# Antibody variants against NIP7

Target, 60S ribosome subunit biogenesis protein NIP7 pre-PUA domain-containing protein: MKRIKSRDVYAMLEYYGIKKRINAIFFVTEGGKVFMIPEYIDIPAKIYSVGLCIGKIEKEGFRFTIEGAQIFYNLATKQILELNDEQLYDWVRGINTKVNVKDGYYILKYKDDIVGGGKVKNGVLWNFVKKNRRIKKL

Starting antibody Fv, with VH and VL each numbered sequentially: VH: EVQLLQSGAELVRPGALVKLSCKASGFIHTDYTIHWVKQRPEQGLEWFGWISMLNGAVIYDPKFQGKASITADTSSNTAYLQLSSLTSEDTAVYYCAGRPRKNGGKVYWGQGTSVTVSS VL: DVLMTQTPLSLPVSLGDQASISCRSSQSLLHLFGIYAVEWYLQKPGQSPKLLIYKVSKLASGVPDRFSGSGSGTDFTLKISRVEAEDLGVYYCFQGPFIPGTFGGGTKLEIK

Predicted structure:
């Protein structure tokens, strides 16, 4: 894991319309996971040494974790996808669901709750259960 | 006992450069941060940024990036604030403040360094 | 920048009075982990600032319990239940989570 400059992180976050910066330092793994150590925001003691994973750098963009989405939602001005009841039900079960938005990356919201970060491709919101990608290496 | 000892007062001319120091002692762990705060005469407090004494990461108020340079020598537990292109607006007391990351509710302040920019 | 607006600018009191100082932020300081990281400082004449309150309402080490903090969203308050002579000076609120960290303009607590 190595440091990543705040400017490079916020260049990726600009996609979500995030312009204000949190008082924090950032690290990235070789796998593209981005970790944040905030100065003024409490995080559980067990993760102080590695920080909080806020998302992953993917080939086509930056995808928030639920924690990253929750922290940065109030700073975001775009790429926010409102889920209906059926879409939320699919999402929490790890099931891909149909959506009517452009392809891209989104912060996922249901009513007043931020429920994650996701990728939309060809009208489908892909659940990150793609963790099985390692197993199915095609 | 944690202590922050700042360098002595500075009297300088406009356009000059100064480098202020803040030596920390008594921190048990190296995962503390040193913050820099400006206070103009008879005015309030203004935050500049901080440096991690663990890994050397620096965060600035964007308005002061370029004017201010925050560095550290972690082997001597000393943080530095360098101010360039000084003007009368830089006349102030400059404080360092140490924040241990794991011990919430503790912030340790240096005594302040007075910088006077006089023609 | 997040502006921290303190009121009043000057607060004259008699010893033993209650005192209340307000700090309003220009945007919500709500963190989704349910934590606001608003701090309060006292600066006595000729001295460095001293932390009184952190995380809105938690007393810093060695701070007497006549001090209390409260608030949420954009509105935060420091209260002193019974002012003592050692409490006189300038009080500052501070938010750090957003860059740049910002102090309020200060409230001078002074004797009538």
């Amino acid at each position: 894991m190595k440091r990543i400059k705040s400017r490079d992180v916020y260049a990726m976050l600009e996609y979500y319309g995030i312009k204000k910066r949190i008082n924090a330092i950032f690290f990235v793994t070789e796998g593209g996971k981005v970790f944040m150590i905030p100065e003024y925001i409490d995080i559980p003691a067990k993760i102080y040494s590695v920080g909080l994973c806020i998302g992953k750098i993917e080939k086509e963009g930056f995808r928030f974790t639920i924690e990253g989405a929750q922290i940065f939602y109030n700073l975001a001005t775009k790429q926010i996808l409102e889920l209906n009841d059926e879409q939320l039900y699919d999402w929490v079960r790890g099931i891909n669901t149909k959506v009517n938005v452009k392809d891209g990356y989104y912060i996922l919201k249901y009513k007043d709750d931020i429920v994650g970060g996701g990728k939309v491709k060809n009208g489908v919101l892909w659940n990150f259960v793609k963790k099985n990608r390692r197993i199915k290496k095609l | 006992e944690v202590q922050l000892l700042q360098s002595g007062a500075e009297l300088v001319r406009p356009g000059a450069l100064v480098k202020l120091s803040c030596k920390a002692s008594g921190f048990i762990h190296t995962d503390y941060t040193i913050h820099w705060v400006k206070q103009r005469p008879e005015q309030g407090l203004e935050w500049f940024g901080w440096i991690s004494m663990l890994n050397g990461a620096v965060i600035y108020d964007p308005k002061f990036q370029g004017k201010a340079s925050i560095t550290a020598d972690t082997s001597s537990n000393t943080a530095y604030l360098q101010l360039s292109s000084l003007t009368s607006e830089d006349t102030a007391v400059y404080y360092c403040a140490g924040r241990p990351r794991k011990n919430g509710g503790k912030v340790y302040w240096g005594q302040g360094t007075s910088v006077t920019v006089s023609s | 920048d997040v502006l921290m607006t303190q009121t009043p600018l000057s607060l004259p009191v008699s010893l033993g009075d209650q005192a209340s100082i307000s700090c309003r932020s220009s945007q919500s300081l709500l963190h989704l982990f349910g934590i606001y990281a608003v701090e309060w400082y006292l600066q006595k004449p000729g001295q460095s600032p001293k932390l009184l309150i952190y995380k809105v309402s938690k007393l810093a080490s060695g701070v007497p319990d006549r001090f209390s903090g409260s608030g949420s969203g954009t509105d935060f308050t420091l209260k002193i239940s019974r002012v003592e002579a050692e409490d006189l000076g300038v009080y500052y609120c501070f938010q750090g989570p957003f860059i740049p960290g910002t102090f309020g303009g200060g409230t001078k607590l002074e004797i009538k």

All structures and binding effects described here come from computation rather than experiment.

## The CDR3 loops and their surroundings

The first variant combines VH R99I with VL E39L. In the starting design, VH R99 forms a salt bridge with target E39 and rests against target Y40, which VL E39 only grazes. The variant is predicted to bind far more weakly, so the starting design remains the running best. No reliable binding arrangement emerges. Removing the positive partner of target E39 is a plausible cause, although the two mutations cannot be separated.

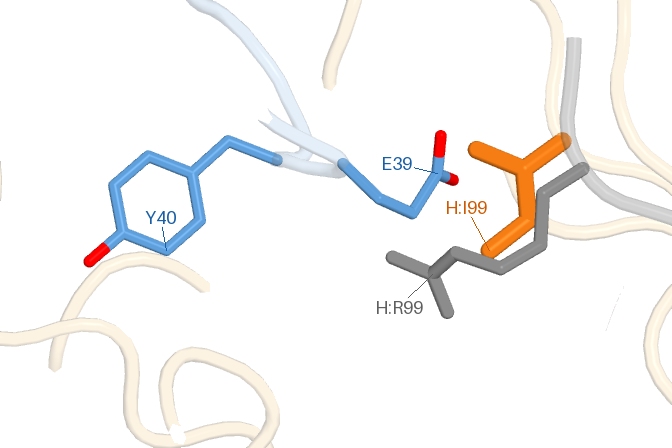
VH R99I beside target E39 and Y40, with the old side chain in gray, the new one in orange and target residues in blue. Here and below, any dashes link polar atoms that lie close in one sampled model; the description keeps to bonds found in a majority of the models.

VL P97I/I99L alters two residues whose backbones hydrogen-bond to the backbones of target N23 and R21, respectively. VL P97 also touches target Y40, while VL I99 lies along target R21, I22 and N23. Predicted binding is essentially unchanged, and neither mutation is kept. VL I97 contacts target I41 instead of Y40, and VL L99 loses target I22. Both backbone bonds survive, which may explain the tolerance.

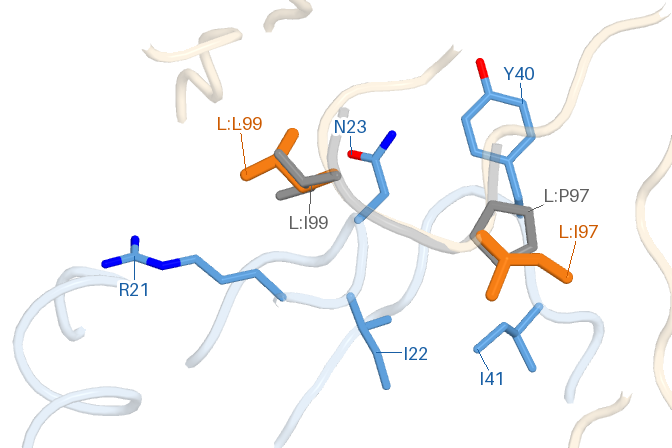
VL P97I/I99L with target R21, I22, N23, Y40 and I41.

VL H31F/I35H/G96W replaces residues that respectively touch target I41, touch target D42 and hydrogen-bond through the backbone to target N23. Binding is predicted to be much weaker, and the variant is discarded. The complex cannot be modelled with confidence. A tryptophan in place of glycine may crowd the interface, but either CDR-L1 mutation could also contribute.

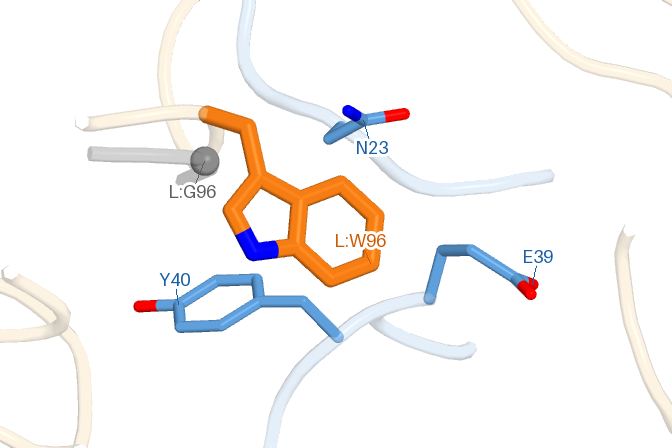
VL G96W near target N23, E39 and Y40.

VH I28P/V58A is paired with VL P97L. VH I28 has no stable target contact, VH V58 brushes target R3, and VL P97 meets target N23 and Y40. This variant is predicted to bind more tightly and becomes the running best. VL L97 keeps the backbone bond to target N23 and trades Y40 for I41, while VH I59 gains target A24. Both mutated VH residues stay peripheral. Leucine against isoleucine is a reasonable hydrophobic match, but VL I97 made the same contact in a variant that gained nothing, so the contacts do not settle the cause.

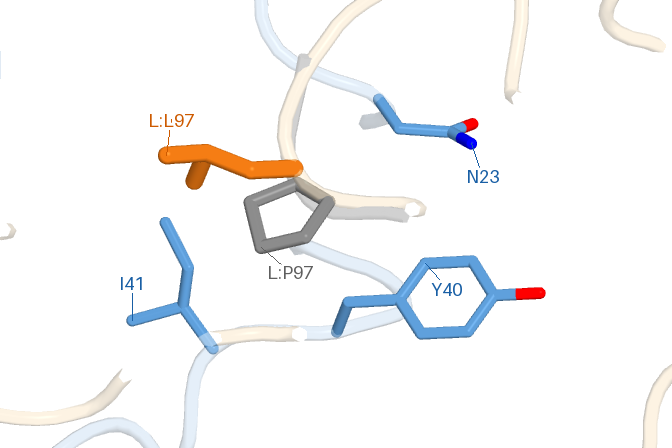
VL P97L with target N23, Y40 and I41.

## CDR-H2 and the light-chain loops

In VH W50Y/A57V/R101L, the original tryptophan hydrogen-bonds to target N23 and covers target A24, I25 and E39. The alanine contacts target R3 and I25, and the arginine skims target I37, I43 and Y48. The variant is predicted to bind more weakly than the running best and is dropped. VH Y50 bonds to the target A24 backbone instead of N23 and loses target I25. VH V57 keeps the alanine's partners, and VH L101 leans on target Y48. The smaller ring at VH 50 may cover this surface less well, though its effect is not isolated.

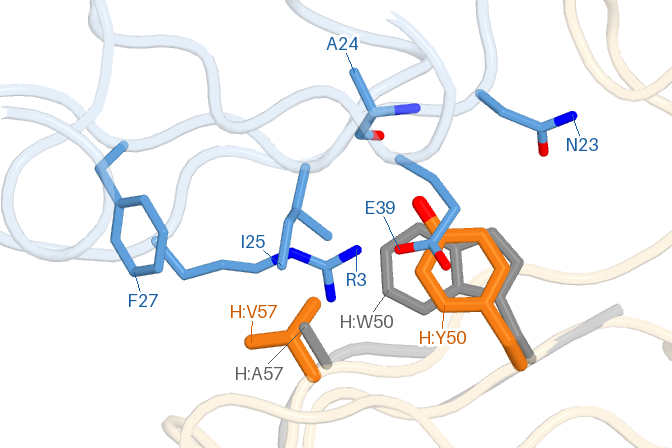
VH W50Y/A57V with target R3, N23, A24, I25, F27 and E39.

VL I35G/Y36N changes an isoleucine that now only grazes target D42 and a tyrosine with no persistent target contact. Tighter binding is predicted, and both mutations join the running best. Neither new residue steadily touches the target, so direct contacts do not explain the gain. Glycine and asparagine readily adopt turn conformations and might help CDR-L1 settle.

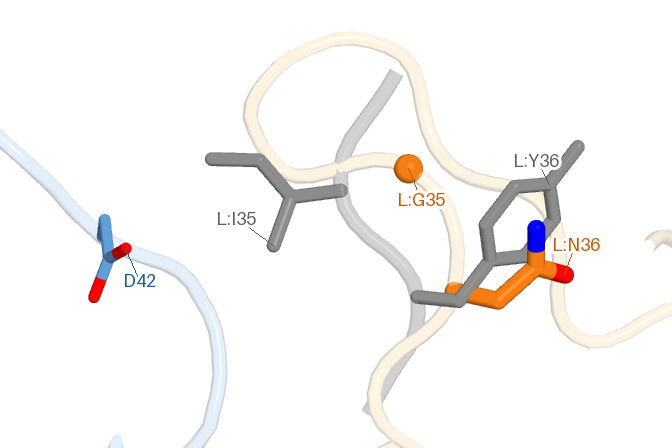
VL I35G/Y36N shown with target D42.

VH N55Y comes with VL I99V. VH N55 makes marginal contact with target I25 and F27, whereas VL I99 lies against target R21, I22 and N23. The pair is predicted to bind more tightly and is carried forward. VH Y55 sits against target I25, F27 and I37, and VL V99 releases target I22 but retains its backbone bond to R21. VH R101 also gains target I37, and the VL F98 backbone bonds to target N23. Burying an aromatic ring on a hydrophobic patch is a likely benefit, although the valine may share the credit.

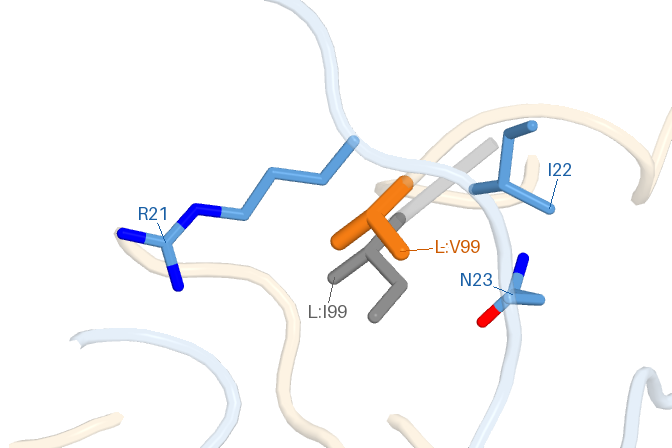
VL I99V alongside target R21, I22 and N23.

VH I59L and VL F98P are tested together. VH I59 contacts target I25, while VL F98 touches target L75 and makes the backbone bond to target N23. Predicted binding weakens sharply, leaving the running best unchanged. There is no dependable model of the complex. Proline lacks an amide hydrogen and restricts the backbone, so it could disrupt the pairing of CDR-L3 with the target. A cost from the leucine cannot be excluded.

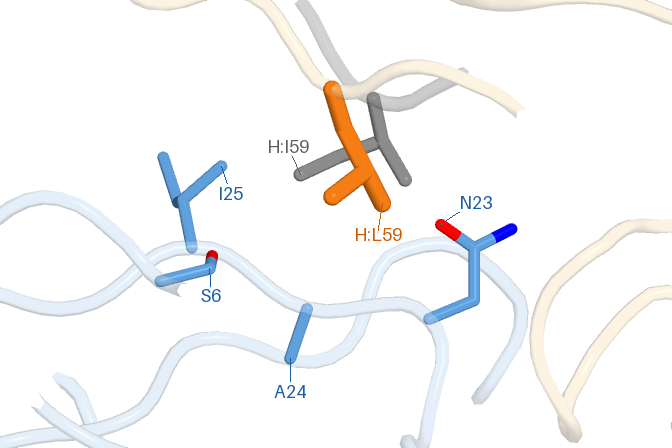
VH I59L with target S6, N23, A24 and I25.

## Around target E39 and Y40

VL G96V/V99Y enlarges two residues whose backbones bond to target N23 and R21, respectively. The variant is predicted to bind far more weakly and is not retained. Both bonds persist, and VL Y99 keeps the valine's partners. VL V96, however, presses against target E39 and Y40, while VH H35 and R99 lose target Y40 and VL F33 loses target E67. A side chain at VL 96 probably displaces neighbouring contacts, which would also fit the variant containing VL G96W.

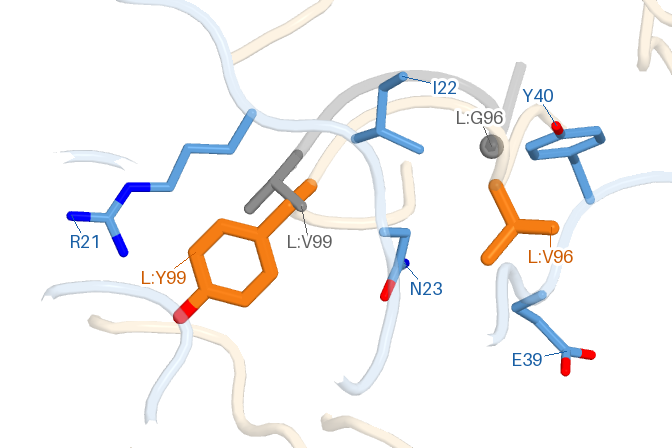
VL G96V/V99Y with target R21, I22, N23, E39 and Y40.

VH T33R/H35I is combined with VL F94M. Both original VH residues hydrogen-bond to target E39, and VH H35 and VL F94 flank target Y40. Weaker binding is predicted, so the running best stands. VH R33 forms a salt bridge with target E39, but VH I35 makes no lasting contact and VL M94 scarcely reaches target Y40. Contacts from VH W47 to target N23 and from VH R101 to target Y48 also disappear. An added charge pair apparently cannot make up for the lost hydrogen bonding and ring packing.

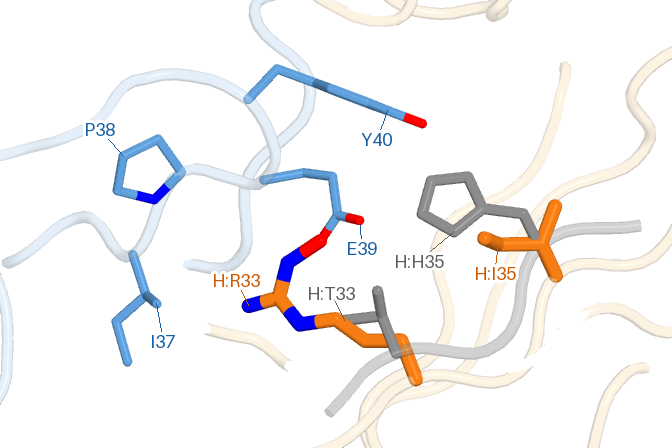
VH T33R/H35I with target I37, P38, E39 and Y40.

VH G56Y/R99E accompanies VL L97S. VH G56 has no regular target partner, VH R99 engages target E39 and Y40, and VL L97 meets target N23 and I41. This combination is predicted to bind much more weakly and is set aside. Its placement on the target is uncertain. Charge reversal at VH 99 would replace attraction to target E39 with repulsion, consistent with the earlier loss when VH R99I removed that charge. Serine also offers target I41 little hydrophobic surface.

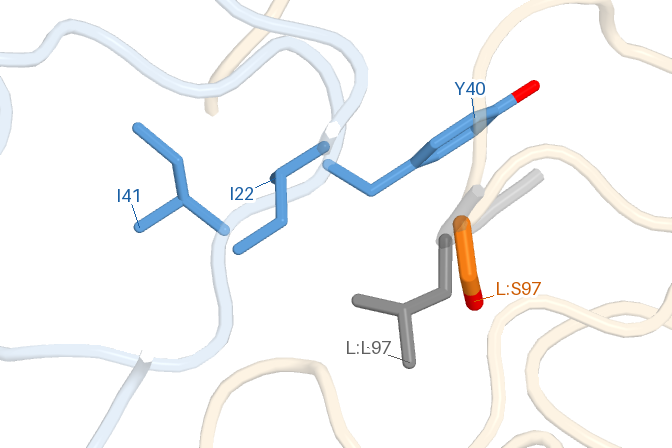
VL L97S near target I22, Y40 and I41.

## The target helices and neighbouring strands

VH T33S with VL L32V shortens two side chains: the threonine touches and hydrogen-bonds to target E39, and the leucine contacts target Q70. The variant is predicted to bind about as tightly as the running best and is not adopted. VH S33 preserves the hydrogen bond, suggesting that the hydroxyl matters more than the methyl group. VL V32 reaches target Q70 and I71, while VL F33 exchanges target E67 for P44.

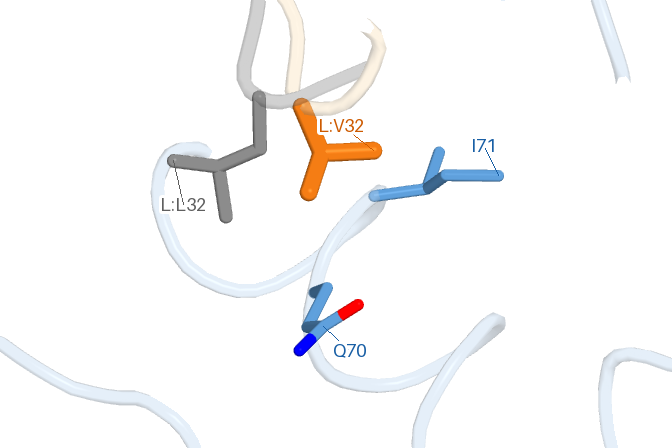
VL L32V beside target Q70 and I71.

VH Y55T with VL L97W replaces the ring covering target I25, F27 and I37 and the leucine next to target I41. The result is predicted to bind more weakly, and neither mutation is kept. VL W97 spreads across target I22, I41 and I71, but VH T55 only brushes target R3, I25 and F27, and VH R101 and K102 lose target Y48. Uncovering the hydrophobic patch may outweigh the new contacts, or the bulky tryptophan may shift the antibody.

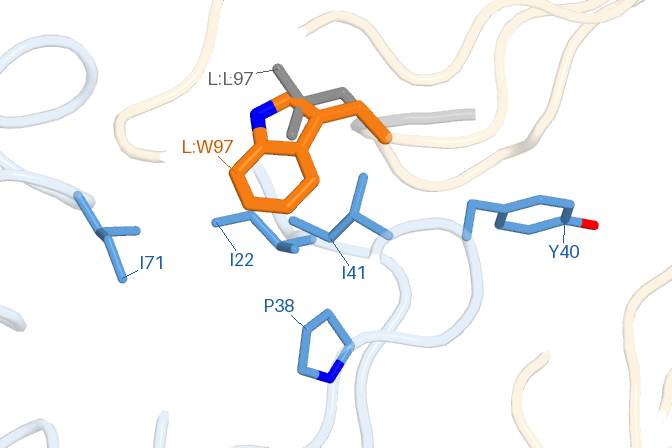
VL L97W with target I22, P38, Y40, I41 and I71.

VH R101V/K102Q is joined by VL F33W. Both basic residues rest on target Y48, and VH R101 also bonds to that residue's backbone and touches target I37. VL F33 contacts target L52, E67 and I71. Predicted binding stays about level, and the running best is retained. VH V101 and Q102 keep only the packing against target Y48, whereas VL W33 adds target I43 and a hydrogen bond to Q70. Gains in VL may offset losses in VH.

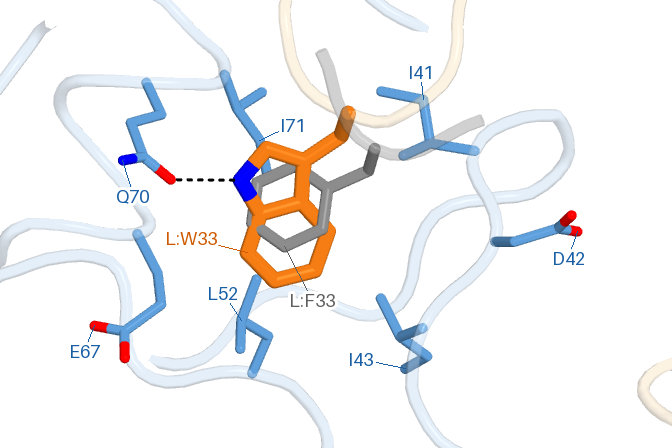
VL F33W with target I43, L52, E67, Q70 and I71.

## The whole interface

The best design overall carries VH I28P/N55Y/V58A and VL I35G/Y36N/P97L/I99V. It is predicted to bind far more tightly than the starting design, with a confidently modelled interface.

Its sequence is: VH: EVQLLQSGAELVRPGALVKLSCKASGFPHTDYTIHWVKQRPEQGLEWFGWISMLYGAAIYDPKFQGKASITADTSSNTAYLQLSSLTSEDTAVYYCAGRPRKNGGKVYWGQGTSVTVSS VL: DVLMTQTPLSLPVSLGDQASISCRSSQSLLHLFGGNAVEWYLQKPGQSPKLLIYKVSKLASGVPDRFSGSGSGTDFTLKISRVEAEDLGVYYCFQGLFVPGTFGGGTKLEIK

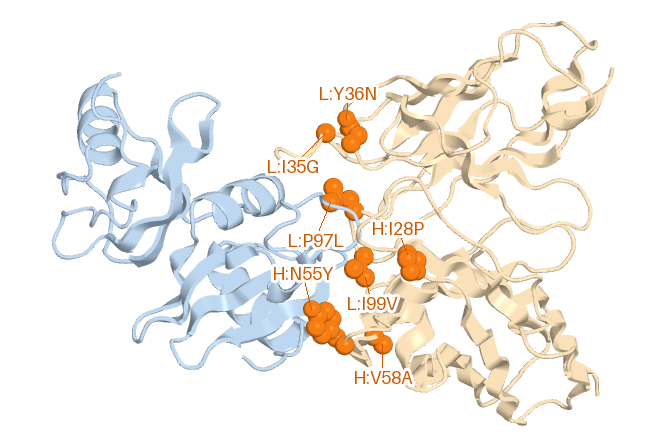
The final complex, with the target in pale blue, the antibody in pale orange and side chains that differ from the start as orange spheres.

The predictions favor a binder that surrounds target E39 and Y40 with a positive charge at VH 99, histidine at VH 35, a small hydroxyl-bearing residue at VH 33 and an aromatic ring at VL 94. Alongside, the backbone of VL 96–99 bonds to target R21 and N23. The favored loop has glycine at VL 96, leucine at VL 97 and a modest aliphatic residue at VL 99.

The predictions also favor large aromatics at VH 50 and 55 over the strand surface around target I25, and phenylalanine or tryptophan at VL 33 against target L52 and I71. Glycine and asparagine are preferred at VL 35 and 36, despite lacking steady contacts.

The changes to avoid appear to be removing or reversing the VH 99 charge, adding bulk at VL 96, placing proline at VL 98 and shrinking the CDR-H2 aromatics. Because every variant combines mutations, each of these single-position preferences remains an inference.